# Mutating a minibinder against MxaD

The target is MxaD, a protein from Pseudomonadota; the sequence used here may be a single domain of it. Its binding site spans several strands and neighboring loops, mixing aromatic and charged side chains.

Target sequence: MLQRLALAFGLLLLGPLLATAHGPTPQRADETLAIAAPPDAVWKLVSGFGTIGDWHPLVQKVAVTGGEAAGAERVLTLAKGEITEGLDEVDTGAKRLSYRLLKENPEALPVSFYTATIEVKPAGDGSEVAWSARFYRADTTNEPPEDRNDEAAVAAMTDFIKQGLEGLKAKAAGK

The starting design, a helical minibinder of 64 residues: MTKEELKEFVEQLIDEGKDDDEIIDAGFQKIWDQGSDADDSDYLYAFQKELMKNILEYRKRNGQ

A model of the two together, with the target as the first chain:
């Protein structure tokens, strides 16, 4: 009789530990920059989906299909390889462009997925540009290496956005 | 997850009032819970294209 009670105690403690959540937690990068150019001039640069390489210093080459409408795709050549992005929304009235990562390349950028938005708002005689992204680290396992973890993703995405905003500012000024 | 299952999954979440970020997170979480397909970049490419297609199509149909 005493041996039958001891077995029930051991099984109740292990069940919840096997149901732990897995996979990455979404991360964010949100940056703004004031640009001394009219919103329409800045928006012309941003809305050129296939011409991001004209102003973004980290983008070496761009190949685009589908023009500048929603559903367009662009292949960005970065220092360590290519990524593919898809255009989700172009709102000319709001001066807002939304896109996502279609095909990852962790060597080129240490993320597995992102959505992103660029918005151009009037600010005095110039513009304020907001560039935001929501993303996951490249290695989606629970123990990612340092070059594929959350910190690597946040650092790379923040740097990509910050350098892009500075390049956009320079291009809008005529350099 | 089949294309039809993904469609029904997305449509139910939209009907529950979830935003696109919540739907995207829920979709990827299903894949990561299944394990091995989570690291296949070609599978993830096809999955997120189909996920976003279903979001856009259903919101259009419902005037959202």
């Amino acid at each position: 009789m005493l041996q039958r009670l001891a077995l029930a105690f051991g099984l109740l403690l292990l069940g919840p530990l096997l149901a732990t959540a897995h996979g990455p937690t979404p991360q964010r990068a949100d940056e703004t920059l004031a640009i001394a150019a009219p919103p329409d001039a800045v928006w012309k640069l941003v809305s050129g989906f296939g011409t991001i390489g004209d102003w973004h210093p980290l983008v070496q080459k761009v190949a685009v299909t589908g023009g500048e409408a929603a559903g367009a795709e662009r292949v960005l050549t970065l220092a360590k390889g290519e990524i593919t992005e898809g255009l989700d929304e172009v709102d000319t009235g709001a001066k807002r462009l939304s896109y996502r990562l279609l095909k990852e390349n962790p060597e080129a950028l240490p993320v597995s997925f992102y959505t992103a938005t660029i918005e151009v708002k009037p600010a005095g005689d110039g513009s304020e540009v907001a560039w935001s992204a929501r993303f996951y680290r490249a290695d989606t396992t629970n123990e990612p290496p340092e070059d594929r973890n959350d910190e690597a993703a946040v650092a790379a995405m923040t740097d990509f956005i910050k350098q892009g905003l500075e390049g956009l500012k320079a291009k809008a000024a005529g350099k | 997850m089949t294309k039809e299952e993904l469609k029904e999954f997305v449509e139910q979440l939209i009907d529950e009032g979830k935003d696109d970020d919540e739907i995207i997170d829920a979709g990827f979480q299903k894949i990561w819970d299944q394990g091995s397909d989570a690291d296949d970049s070609d599978y993830l490419y096809a999955f997120q294209k189909e996920l976003m297609k279903n979001i856009l199509e259903y919101r259009k149909r419902n005037g959202q």

At the start, binder helix 2 lies against target Phe113, Arg134, Tyr136 and the loop from His22 to Pro24, while helix 3 meets the target around Arg100 and Leu102. All structures and binding outcomes here are predictions, with no measurements behind them.

## Phe28Thr/Ser41Leu/Asp42Asn

How does Phe28Thr/Ser41Leu/Asp42Asn, spanning helices 2 and 3, compare with the starting design?

Predicted binding is weaker. Binder Phe28 rests against target Phe113 and Tyr136, whereas threonine only grazes Tyr136. Binder Leu41 gains contact with target Phe113, Asn42 gives up a faint touch on target Lys103, and the pose shifts. Lost aromatic packing is a plausible cause, though no mutation is isolated. The starting design remains the current lead.

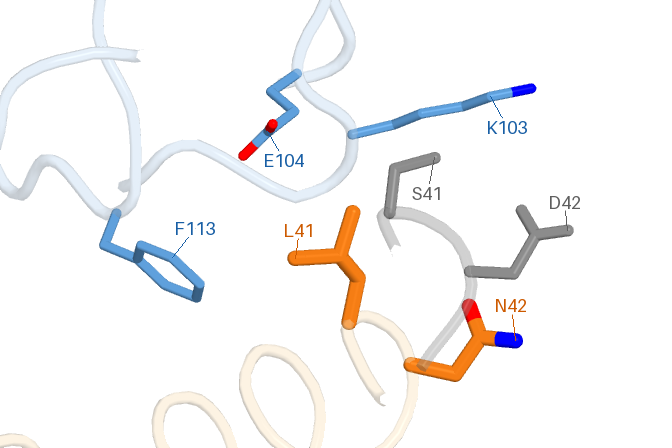
Ser41Leu and Asp42Asn, with old side chains gray, new ones orange, and target Lys103, Glu104 and Phe113 blue. The close-ups each come from a single predicted structure, whose polar contacts are dashed; the text counts only contacts that most of the models share.

## Leu6Ile

What does Leu6Ile do in helix 1?

It makes predicted binding far stronger, and this mutant becomes the current lead. Neither side chain holds a steady contact with the target, but the pose shifts. Binder Asp25, Leu44 and Tyr45 gain packing against target Pro26, Phe113 and Leu101, respectively, while binder Ile24 and Gln48 lose contacts. The new branching may adjust how the helices sit together, though the contacts do not establish this.

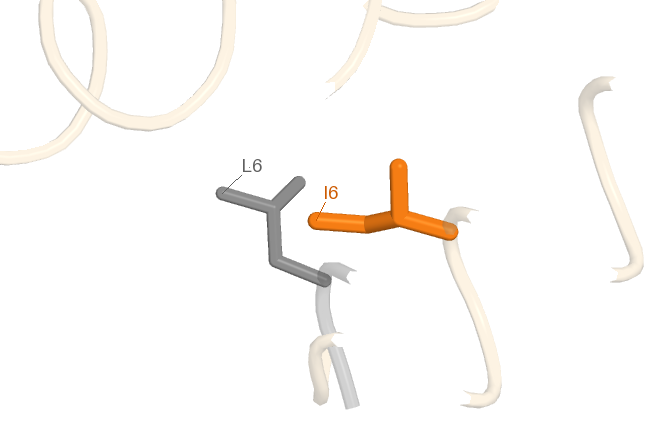
Leu6Ile, with no target residue near enough to draw.

## Leu44Val

How does the current lead respond to Leu44Val in helix 3?

The mutation is computed to be unfavorable and is dropped. Binder Leu44 leans on target Phe113, which the shorter valine apparently cannot reach. Neighboring Tyr45 also loses its packing with target Leu101 and its hydrogen bond to Glu104, and new contacts elsewhere do not seem to compensate.

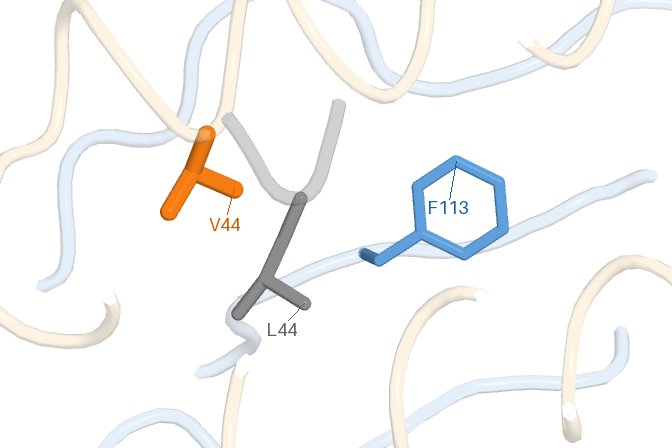
Leu44Val beside target Phe113.

## Trp32Leu

What follows from Trp32Leu in helix 2?

Predicted binding is far weaker, so tryptophan stays. Its broad ring system lies against target Gly23, Pro24, Tyr136 and Thr140, bridging separate loops. Leucine is probably too small to do the same, but the mutant cannot be placed reliably, leaving its contacts unknown.

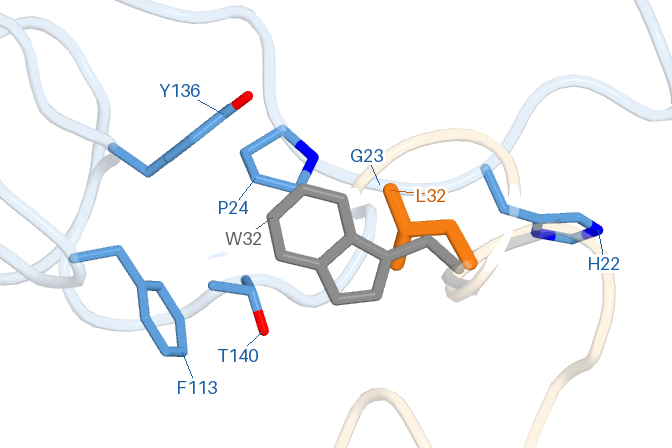
Trp32Leu laid onto the earlier design's pose, among target Gly23, Pro24, Tyr136 and Thr140.

## Phe28Arg/Asp33Ala/Leu44Lys

How does the more positively charged mutant Phe28Arg/Asp33Ala/Leu44Lys fare?

It is computed to be highly unfavorable and is set aside. In a shifted pose, binder Arg28 keeps contact with target Phe113 and hydrogen-bonds to Ser112, but loses Tyr136. Binder Lys44 trades packing against target Phe113 for a salt bridge with Glu104, and Ala33 sheds only marginal contacts. Charged groups may be poor substitutes for hydrophobic ones on this aromatic patch, although the effects cannot be separated.

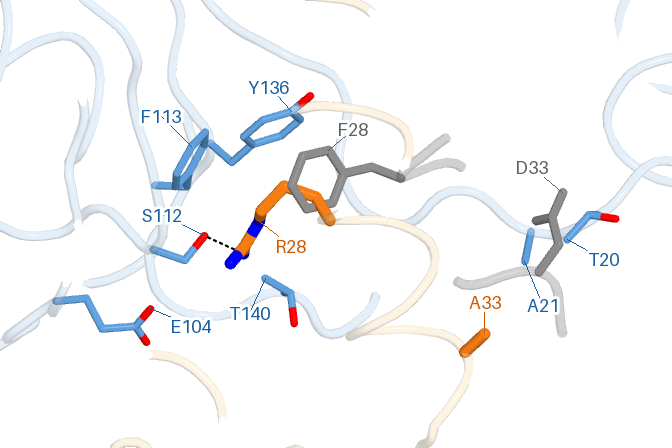
Phe28Arg and Asp33Ala with target Thr20, Ala21, Ser112, Phe113 and Tyr136.

## Gln12Lys/Asp19Thr/Tyr43Pro

What happens with Gln12Lys/Asp19Thr/Tyr43Pro, which alters helix 1, a loop and helix 3?

Predicted binding is about the same, and the current lead stands. None of these positions steadily engages the target before or after, which may explain the tolerance, even though proline often strains a helix. Elsewhere, binder Met52 loses contact with target Thr115.

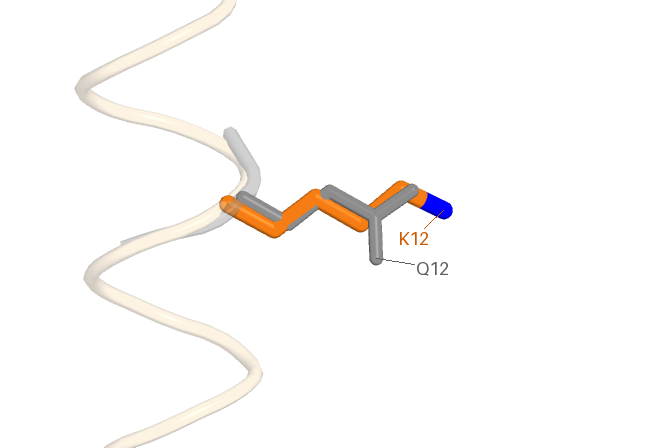
Gln12Lys, with no target residue within drawing range.

## Leu44Ile

Where does Leu44Ile, which keeps the side chain's size, rank?

It ranks below the current lead, with weaker predicted binding, so leucine stays. Like valine, isoleucine loses steady contact with target Phe113. The pose shifts, and binder Tyr45 again loses its packing with target Leu101 and its bond to Glu104. Both replacements branch next to the backbone, suggesting that shape matters here as well as hydrophobicity.

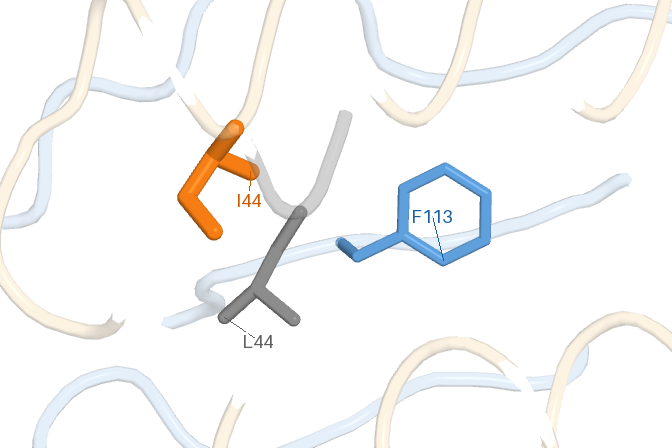
Leu44Ile beside target Phe113.

## Gln29Glu/Asp33Ser/Leu56Phe

What is the effect of Gln29Glu/Asp33Ser/Leu56Phe across helices 2 and 3?

The combination is computed to be roughly neutral and is not kept. Binder Glu29 lacks glutamine's hydrogen bond to the backbone of target His22, while positions 33 and 56 lose only glancing contacts. Binder Asp25 loses its bond to target Tyr136, but a new salt bridge from binder Asp21 to target Arg134 may offset these losses.

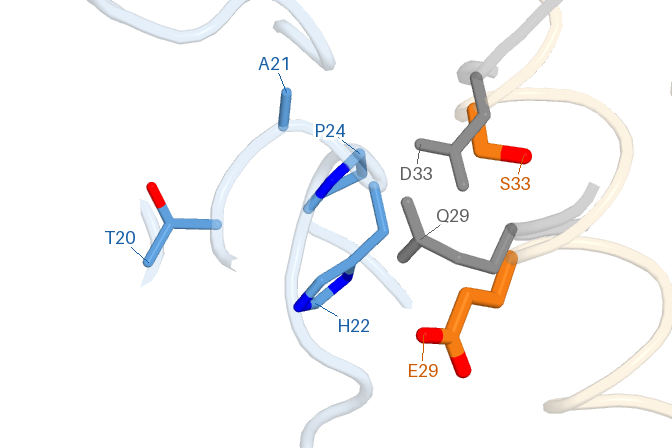
Gln29Glu and Asp33Ser near target Thr20, Ala21, His22 and Pro24.

## Leu56Val

What does Leu56Val do late in helix 3?

Predicted binding hardly changes, and the current lead is retained. Leucine only brushes target Glu89, and valine makes no lasting contact, so little seems to depend on this side chain.

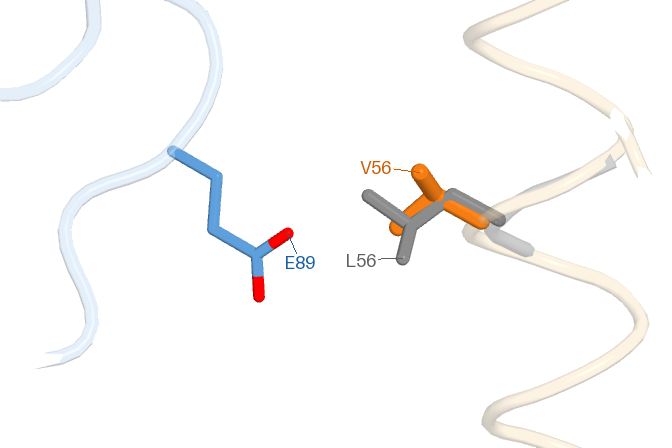
Leu56Val near target Glu89.

## Lys49Phe

How does Lys49Phe, exchanging a charge for a ring in helix 3, compare?

It comes out about level in predicted binding and is not carried forward. Both side chains merely skim target Arg100, so the ring appears to find no useful surface.

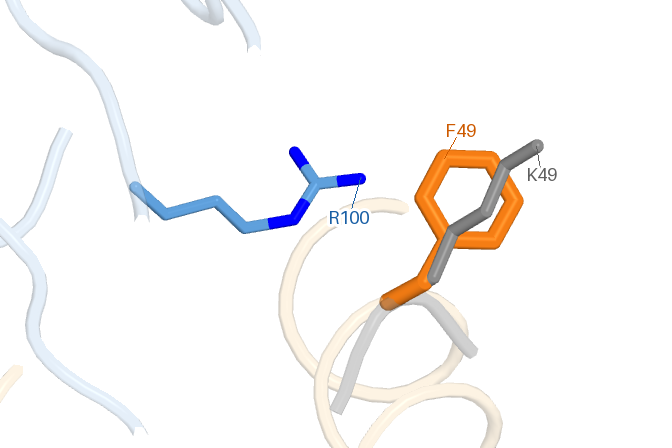
Lys49Phe beside target Arg100.

## Phe28Tyr/Trp32Tyr/Gln48Leu

What comes of Phe28Tyr/Trp32Tyr/Gln48Leu in helices 2 and 3?

Predicted binding is much weaker, and the mutant is discarded. The binder adopts a different pose, with Tyr28 against target Pro24, Phe113, Tyr136 and Thr140, and its Tyr32 scarcely reaching target Gly23. Binder Leu48 cannot make glutamine's hydrogen bond to the backbone of target Phe113. The result fits a need for tryptophan's large ring, as with Trp32Leu, but the other mutations may contribute.

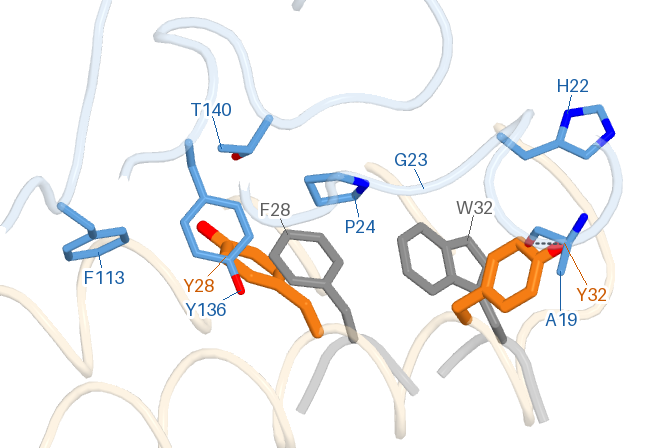
Trp32Tyr and Phe28Tyr, with the old binder laid onto the new pose, near target Gly23, Pro24, Phe113, Tyr136 and Thr140.

## Lys49Asp

What happens when Lys49Asp reverses a charge in helix 3?

The mutation is computed to be favorable and joins Leu6Ile in the current lead. Where lysine only skims target Arg100, aspartate forms a salt bridge with it. Binder Gln48 also settles against that arginine and moves its hydrogen bond from the backbone of target Phe113 to that of Leu101. Since phenylalanine removes the positive charge without benefit, the gain probably comes from adding a negative one.

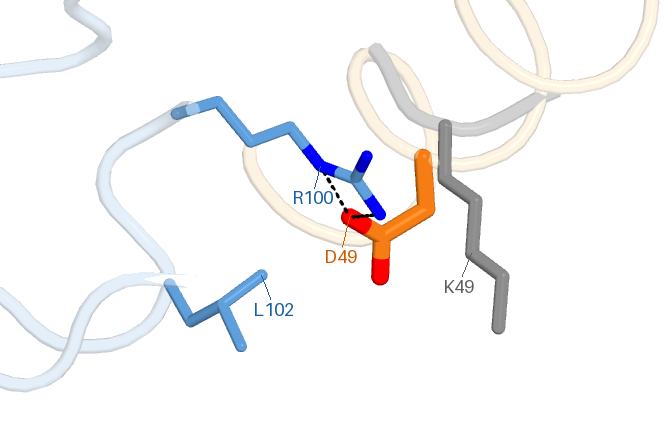
Lys49Asp with target Arg100 and Leu102.

## Ser41Arg

How does Ser41Arg, early in helix 3, affect the current lead?

Predicted binding is essentially unchanged, so this mutant is not adopted. Serine hardly reaches target Glu104 and Phe113. Arginine forms a salt bridge with the first, lies against the second, and hydrogen-bonds to target Thr140 and the Ala138 backbone. These added contacts do not explain the flat result.

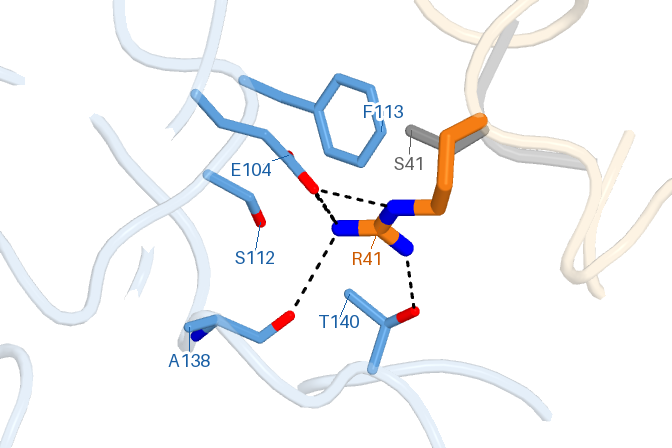
Ser41Arg among target Glu104, Phe113, Ala138 and Thr140.

## Asp25Pro

What does Asp25Pro do within helix 2?

It is computed to be about neutral, leaving the current lead in place. Proline keeps the contact with target Pro26 but gives up aspartate's salt bridge with Arg134 and hydrogen bond to Tyr136. Binder Asp21 takes over the pairing with target Arg134, which may compensate.

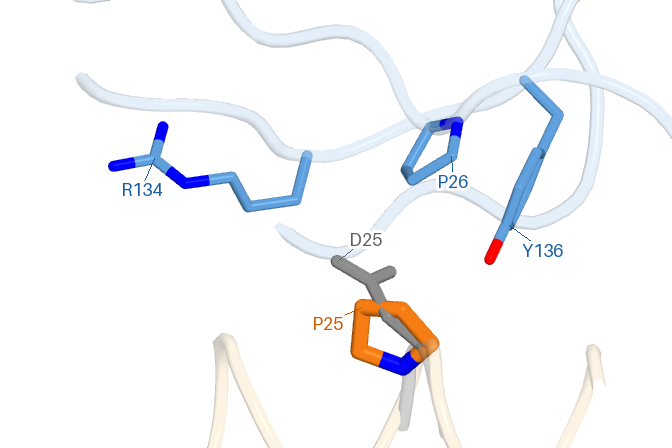
Asp25Pro with target Pro26, Arg134 and Tyr136.

## Tyr45Leu

How does Tyr45Leu fare in helix 3?

Predicted binding weakens, and tyrosine is kept. Its ring nestles among target Leu101, Leu102, Glu104 and Phe113, and it hydrogen-bonds to Glu104 and the Phe113 backbone. Leucine retains only the packing against Phe113, and a new bond from binder Ser41 to target Glu104 seems insufficient to compensate. This spot likely suits a broad ring with a polar tip.

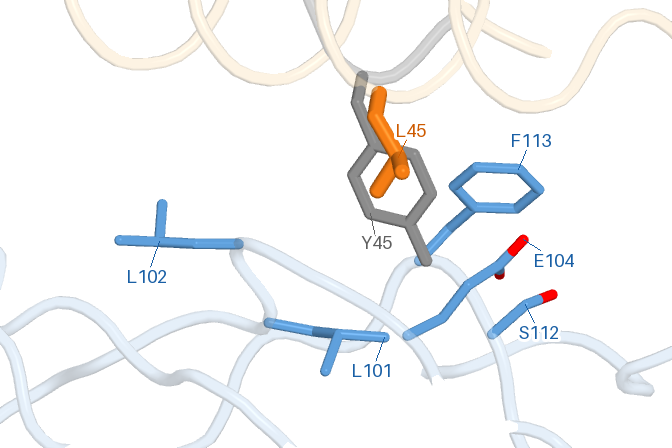
Tyr45Leu among target Leu101, Leu102, Glu104 and Phe113.

## Asp25Pro/Asp37Lys/Ser41Arg

What results from Asp25Pro/Asp37Lys/Ser41Arg, which alters helices 2 and 3 and the loop between them?

Predicted binding is stronger, and all three mutations enter the current lead. Binder Pro25 again touches target Pro26 while binder Asp21 pairs with target Arg134, and binder Arg41 again engages target Glu104, Phe113, Ala138 and Thr140. Binder position 37 has no steady target contact before or after. Asp25Pro and Ser41Arg are each neutral alone and Asp37Lys is never tested alone, so the gain could reflect the loop mutation, overall charge or the combination.

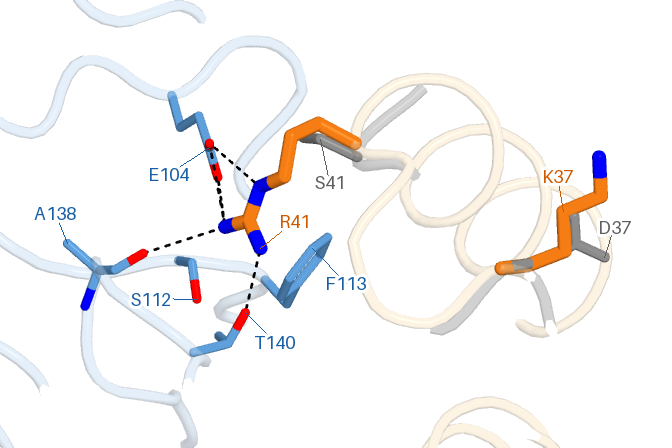
Ser41Arg and Asp37Lys, with target Glu104, Phe113, Ala138 and Thr140.

## Leu6Ile/Asp25Pro/Asp37Lys/Ser41Arg/Lys49Asp

This mutant ranks best overall, with far stronger predicted binding than the starting design and a confidently modelled interface.

Its sequence: MTKEEIKEFVEQLIDEGKDDDEIIPAGFQKIWDQGSKADDRDYLYAFQDELMKNILEYRKRNGQ

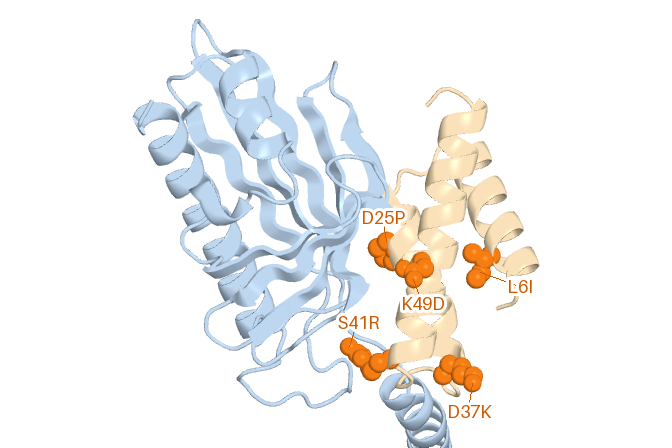
The whole final complex, with the target pale blue, the binder pale orange and side chains that differ from the start as orange spheres.

Against MxaD, the predictions favor aromatic and hydrophobic cover over target Phe113, Tyr136 and the nearby loops. Single mutations support a large ring at binder Trp32, leucine's reach at Leu44 and a hydrogen-bonding aromatic at Tyr45. Binder Phe28 appears to belong with them, though its evidence comes only from combined mutants.

Around this core, the predictions favor an acid at binder position 49 facing target Arg100, and isoleucine at position 6, away from the interface. Binder Pro25, Lys37 and Arg41 are favored as a set, with Asp21 supplying the acid for target Arg134. Binder positions 29, 33 and 56 tolerate some change. The changes to avoid, by these predictions, are shrinking binder Trp32 or Tyr45, placing valine or isoleucine at position 44 and, less certainly, putting polar or charged side chains in place of Phe28 or Leu44.